# Mutating a minibinder against BolA-like protein 2

The target was BolA-like protein 2 from Protostomia.

Target sequence: MSITVEQLKTKLIDKLAATHVEIEDVSDGCGAKFVAKIVSSKFDGLSLLEQHRLVNEAIADEMNLIHSFRMKTMTPEKFAAESSK

Starting binder: RIYKLPDYEGKKVYAYMEGGIFVFTLDNGEAFIARSSYPPSEEDEENEFRPARILREEFLKLLKELQ

Folding the sequences together gives this model.
Amino acid sequence: MSITVEQLKTKLIDKLAATHVEIEDVSDGCGAKFVAKIVSSKFDGLSLLEQHRLVNEAIADEMNLIHSFRMKTMTPEKFAAESSK
Amino acid sequence: RIYKLPDYEGKKVYAYMEGGIFVFTLDNGEAFIARSSYPPSEEDEENEFRPARILREEFLKLLKELQ
């Protein structure tokens, strides 16, 4: 049984109230390796380490089934600034 | 417990372990998370050299896999 992009996305939205989530399975569809961009207002006021810890906690069960997970976290404000480029 | 690793491409890298999971945080907002095949033991955690070395090796291995 493998983890899907949809399962991860749903969990991140539920746990972090994420406003934007981009996830791609980069493991040939095996559900083993993912790349993500995660935007949440819950990251406001947190160090990068604290932000990444929140993500790890949110998908802790799924992380036990995944080989690797690459991500970038940002606040909605930073996301908007990057998107305007 | 959080470990400071050598800089990568001019960026600071911090790592920690939890439940057999390595998390590598860069100061540009990126993170790399991987499951450990050989997580450090309680004895390894008491030896600051060994966990940091293991984490650095896993980080470099992960970068090769993800380019």

Every structure and every shift in binding was predicted by computer, and none was checked by experiment.

## 1. F32Y

We begin on the binder's fourth strand, where Phe32 rested against the target's Arg70. With F32Y, predicted binding was improved, and this design became the running best. Tyr32 kept the packing and added a hydrogen bond to Arg70, while binder Leu66 reached target Phe69. The hydroxyl probably helped by giving the arginine a polar partner without sacrificing the ring.

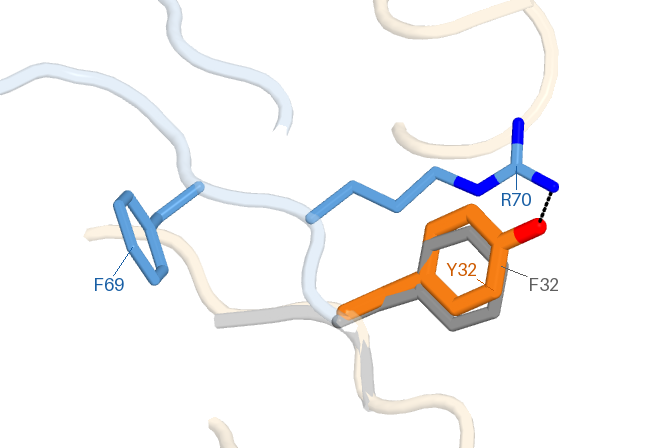
F32Y near target Phe69 and Arg70, with the old side chain gray, the new one orange and target residues blue. Dashes in these pictures mark polar contacts in a single prediction; the text counts only contacts that most of the models share.

## 2. A34Q and R35P

Further along that strand, Ala34 grazed target His67 and Ser68, while Arg35 touched Asn64 and hydrogen-bonded to the backbones of Ile66 and His67. Together, A34Q and R35P came out ahead in the prediction and were carried forward. Gln34 hydrogen-bonded to Ser68, and Pro35 traded the arginine's contacts for packing against His67. Binder Ser41 gained target Cys30 and Lys33, though binder Leu66 lost contacts. The gains apparently outweighed the losses, but we cannot credit either mutation alone.

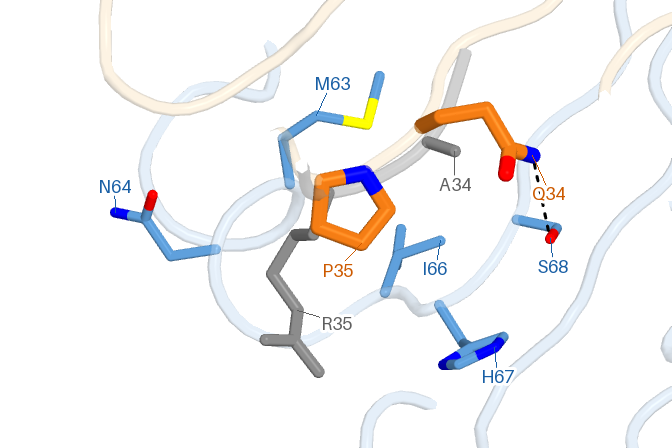
A34Q and R35P near target Asn64, Ile66, His67 and Ser68.

## 3. T25H

On the binder's third strand, Thr25 nestled against target Leu48, Leu49 and His52, hydrogen-bonding to the histidine. Computed binding went down with T25H, so threonine stayed. His25 preserved the hydrogen bond but lost Leu48, suggesting that a compact, branched side chain fitted this patch better than a ring.

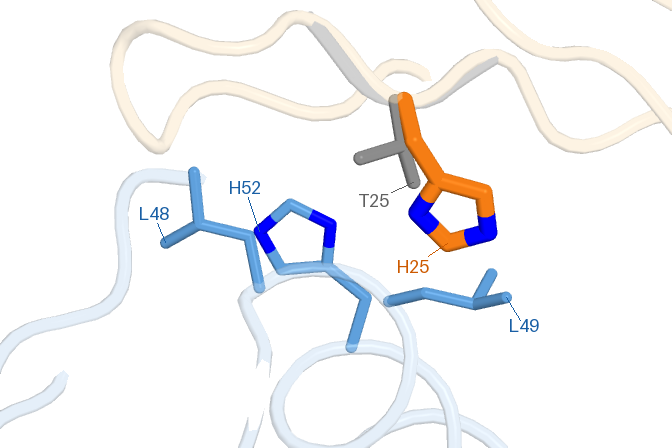
T25H beside target Leu48, Leu49 and His52.

## 4. G29L

Now consider binder Gly29, whose backbone hydrogen-bonded to target His52 and Thr73. G29L made a far poorer predicted binder and was dropped. Leucine reached target Leu48 and Lys78 and kept the Thr73 bond, but the His52 bond disappeared, as did one between binder Tyr16 and target Asn56. Making room for a side chain may have disturbed the close backbone fit.

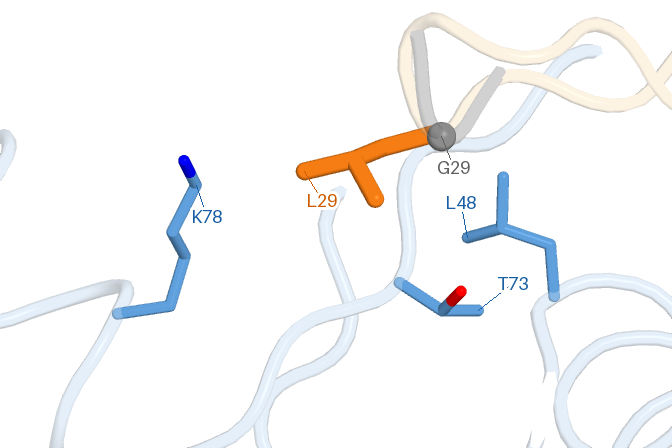
G29L with target Leu48, Thr73 and Lys78.

## 5. I21V, R53F and E58Q

I21V shortened a side chain that lay against target Met63, while R53F and E58Q changed positions on the binder's second helix with no lasting target contact. Computed binding went up, and all three joined the running best. Val21 still touched Met63, and binder Val23 and Ile33 now met target Asn56, which lost its hydrogen bond to binder Tyr16. Phe53 and Gln58 stayed out of the interface. Perhaps the sheet settled closer, although no mutation was tested separately.

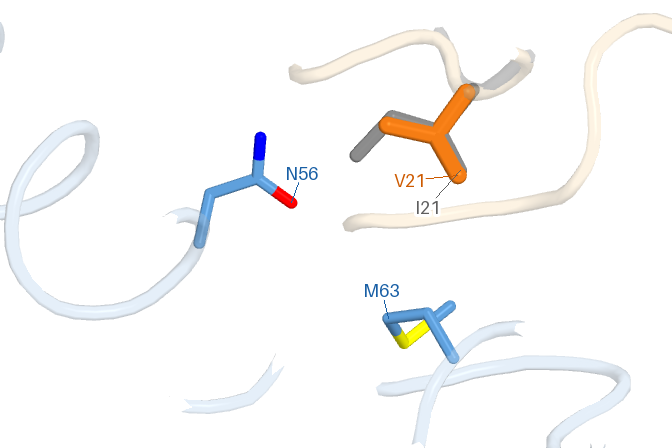
I21V with target Asn56 and Met63.

## 6. G29Q and E30L

This design paired G29Q, at the glycine bonded to target His52 and Thr73, with E30L. Binder Glu30 had formed a salt bridge with target Arg70 and leaned against Lys72. Predicted binding was sharply reduced, and neither mutation was kept. The complex could not be modelled reliably, so crowding at position 29 and loss of the charge pair were only plausible causes.

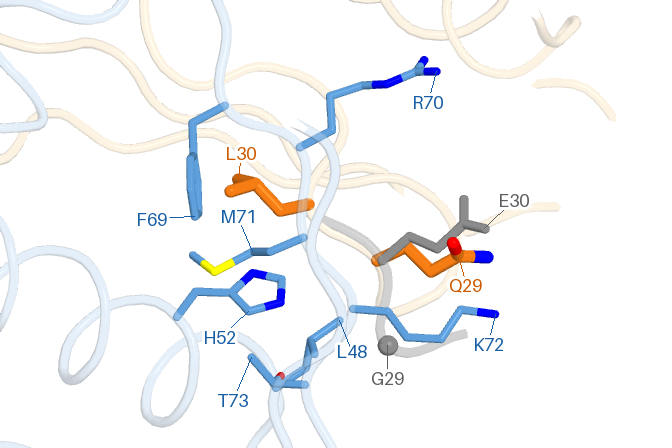
G29Q and E30L near target His52, Arg70, Lys72 and Thr73.

## 7. L26N

Binder Leu26, on the third strand, only brushed target Leu48. L26N came out far behind the running best in the prediction. Asparagine brushed Leu48 too, but binder Val23 and Ile33 lost their packing against target Asn56. The leucine may have supported the binder's own fold, a job for which a polar residue with little strand preference is poorly suited.

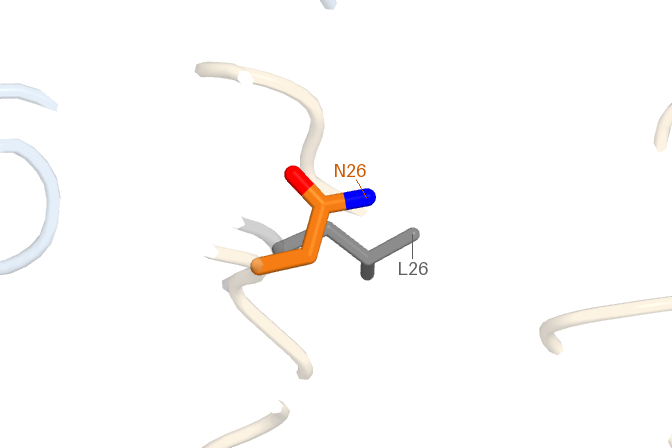
The L26N mutation in the binder.

## 8. Y16Q, A31R and P40S

Here binder Tyr16 lay against target Arg53, and Pro40 skimmed target His67. Binder Ala31 fitted against target His52 and Met71, pairing backbones with the latter. With Y16Q, A31R and P40S, computed binding fell steeply, leaving the running best in place. No trustworthy arrangement emerged. A long, charged arginine in alanine's snug site was a natural suspect, though the other mutations may have contributed.

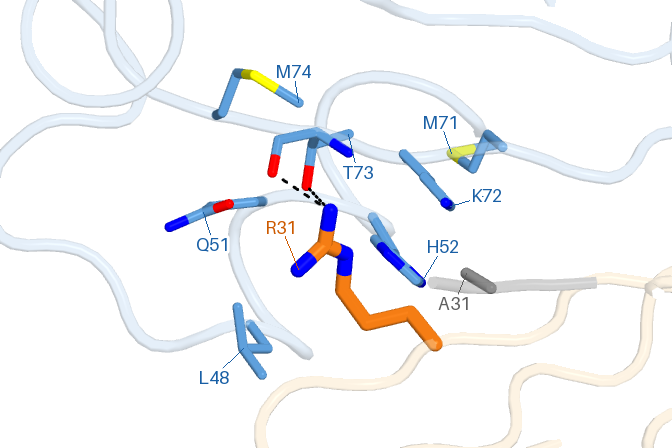
A31R among target Leu48, His52, Met71 and Thr73.

## 9. D27P, E30W and Y32M

Recall that binder Glu30 and Tyr32 both held target Arg70, through a salt bridge and a hydrogen bond. Asp27, in a binder loop, hardly reached target Leu48. Combining D27P, E30W and Y32M gave a much poorer predicted binder, which was discarded. Its placement was uncertain. Removing those polar partners of Arg70 could explain the result, as could proline straining the loop.

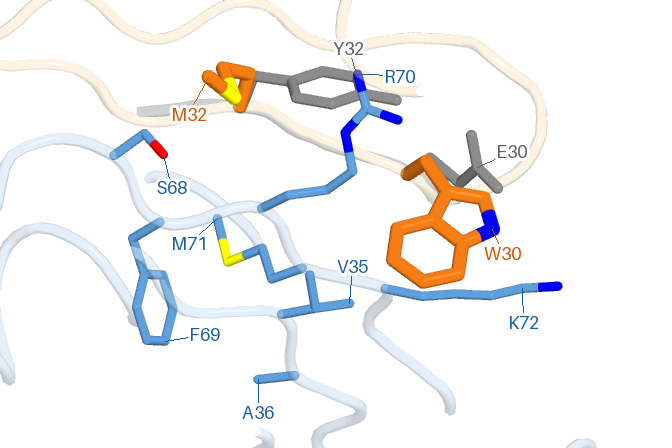
E30W and Y32M near target Phe69, Arg70 and Lys72.

## 10. Y16E, T25K and E43V

Y16E replaced the ring against target Arg53, T25K the threonine against target Leu48, Leu49 and His52, and E43V an acid near the similarly charged target Asp28. The design fell far behind the running best in the prediction, with no dependable docking. Since histidine had already fared worse at position 25, lysine may have been too large as well, but its effect was not isolated.

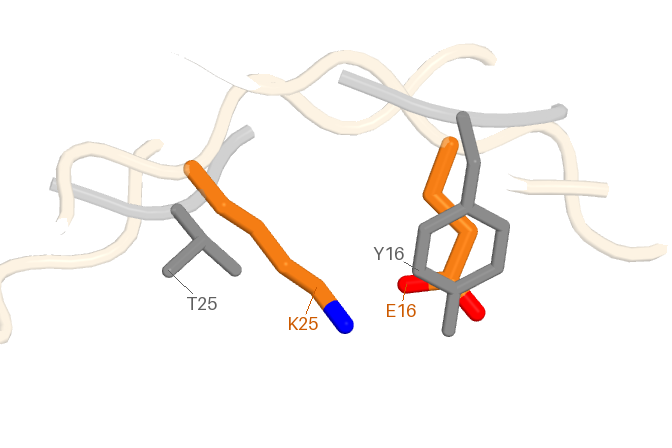
The Y16E and T25K mutations in the binder.

## 11. E48D

Let us turn to the binder's loop residue Glu48, which touched target Val35 and hydrogen-bonded through its backbone to Arg70. E48D reduced predicted binding and was not retained. Asp48 kept that bond and gained a salt bridge to Arg70, but lost Val35, which binder Phe49 now touched. Glutamate's extra reach may have been worth more than the new charge pair.

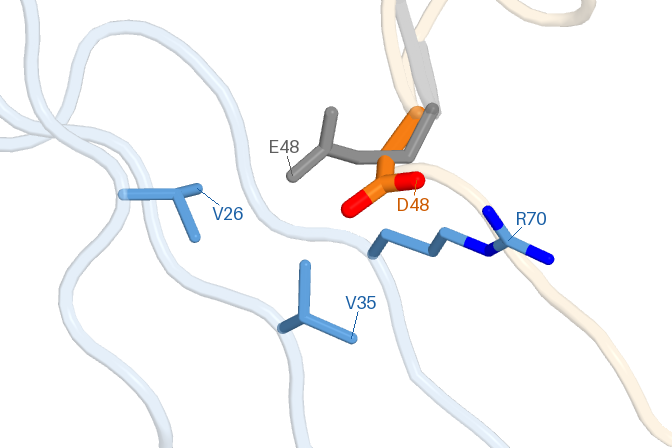
E48D with target Val26, Val35 and Arg70.

## 12. A31W

This time binder Ala31, tucked against target His52 and Met71, was changed alone. A31W sent computed binding far down, and alanine stayed. The binder could not be placed with confidence. Most likely the bulky indole held the strands too far apart for their backbones to pair.

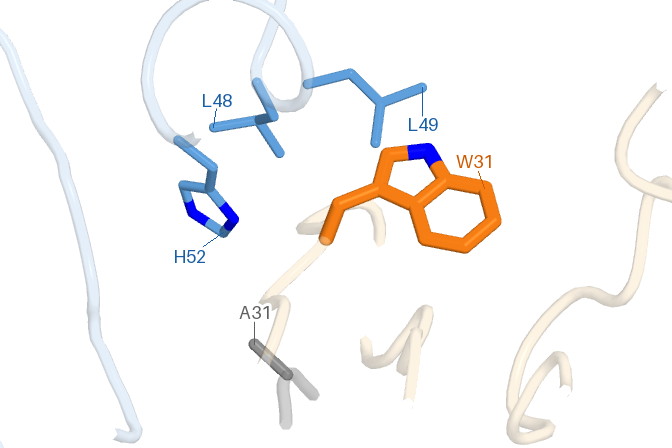
A31W with target Leu48, Leu49 and His52.

## 13. N28I, A31F and E48W

A31F changed the same alanine, alongside N28I, where asparagine lightly touched target Leu48 and Lys72, and E48W, where glutamate met target Val35 and Arg70. Predicted binding was greatly reduced, and the running best stood. Phe31 kept alanine's contacts and reached target Val55, while Trp48 lay against Arg70 and lost Val35. However, binder Tyr14, Tyr16 and Val23 let go of target Leu49, Arg53 and Asn56, respectively. The added bulk may have levered the sheet off that helix.

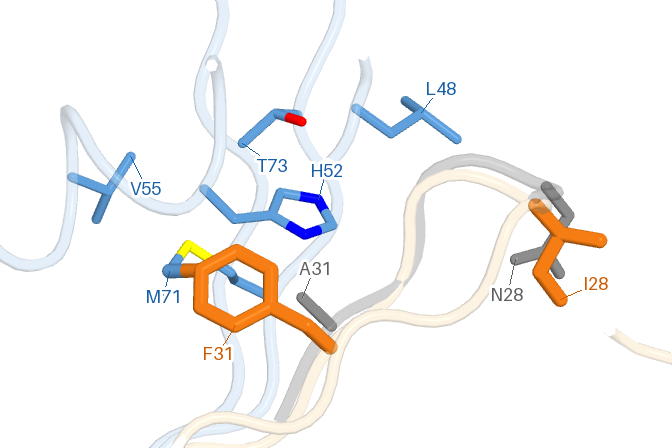
N28I and A31F near target Leu48, His52, Val55 and Met71.

## 14. V23E

Back on the third strand, binder Val23 sat against target Asn56. V23E came out far behind in the prediction and was set aside. There was no reliable complex to inspect, but burying a charge where a small, strand-favoring hydrophobic residue had been was probably costly.

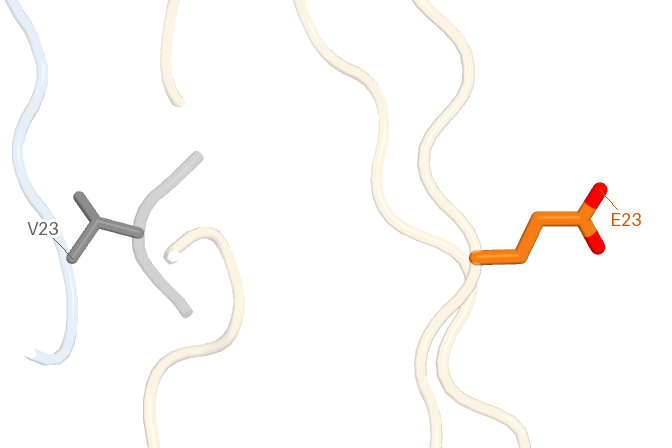
The V23E mutation in the binder.

## 15. I2T, D27S and E43N

Binder Ile2 touched target Leu49, binder Asp27 grazed target Leu48, and binder Glu43 sat near target Asp28. After I2T, D27S and E43N, predicted binding was essentially unchanged, and the running best was retained. Thr2 still met Leu49, Ser27 remained peripheral, and Asn43 removed the like-charge pairing. Either these positions tolerated modest polar residues, or opposing effects cancelled.

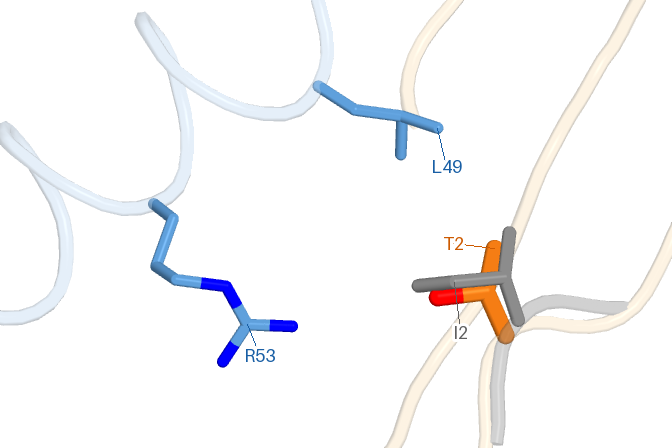
I2T beside target Leu49 and Arg53.

## 16. G29E and E30W

G29E and E30W altered the glycine bonded to target His52 and Thr73 and the glutamate paired with target Arg70. The result was a far poorer predicted binder than the running best, with no convincing placement. As with G29Q and E30L, a side chain at position 29 and a missing salt bridge were both possible causes.

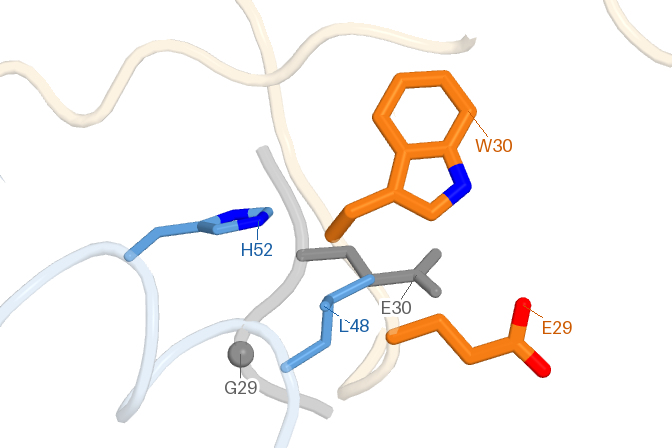
G29E and E30W with target Leu48 and His52.

## 17. I2Y and D27I

I2Y put a ring where isoleucine met target Leu49, and D27I made a loop residue at the edge of target Leu48 hydrophobic. Computed binding dropped heavily, and both were rejected. The geometry was too uncertain for contacts to explain why. Threonine and serine had been tolerated here, so extra bulk or a distorted loop may have mattered.

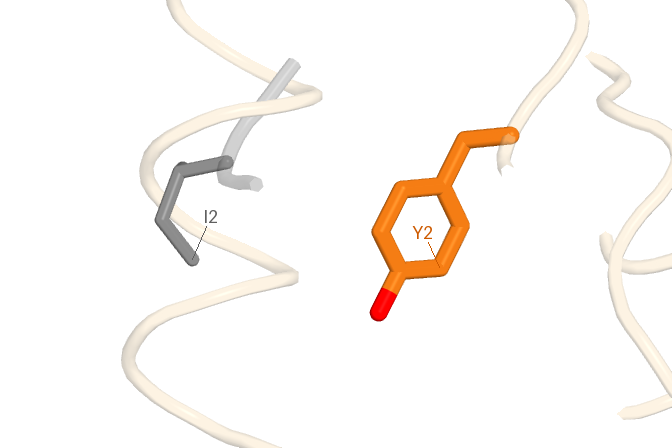
The I2Y mutation in the binder.

## What this target wants from a binder

The overall best was design 5, carrying I21V, F32Y, A34Q, R35P, R53F and E58Q. It was a far better predicted binder than the start, with a confidently modelled interface.

Final binder: RIYKLPDYEGKKVYAYMEGGVFVFTLDNGEAYIQPSSYPPSEEDEENEFRPAFILREQFLKLLKELQ

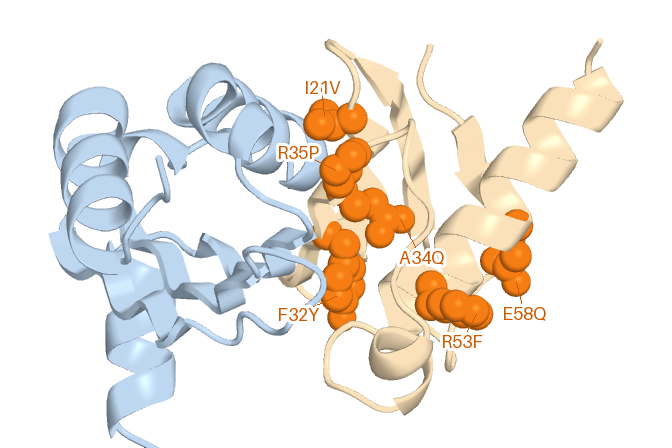
The final complex, with the target pale blue, the binder pale orange and mutated side chains as orange spheres.

So what should we take away? The predictions favored a binder strand paired with the target's backbone: Gly29 with Thr73, Ala31 with Met71, and hydrophobic Ile33 with Phe69. Every design that enlarged position 29 or 31 fared far worse. Around target Arg70, they favored a hydrogen-bonding ring at binder position 32, glutamate over aspartate at 48, and probably an acid at 30, although that position was never changed alone.

Against the target's helix, they favored compact Thr25 and uncharged Val23, with hydrophobic Leu26 apparently in support. Binder Tyr14 and Tyr16 covered target Leu49 and Arg53, while binder Phe49 lay across the target's sheet.

The predictions argued against bulk along the tightly paired backbone, a negative charge at position 23, and assuming that a residue with little target contact is free to change. A new contact was no guarantee of better predicted binding when existing ones were lost along the way.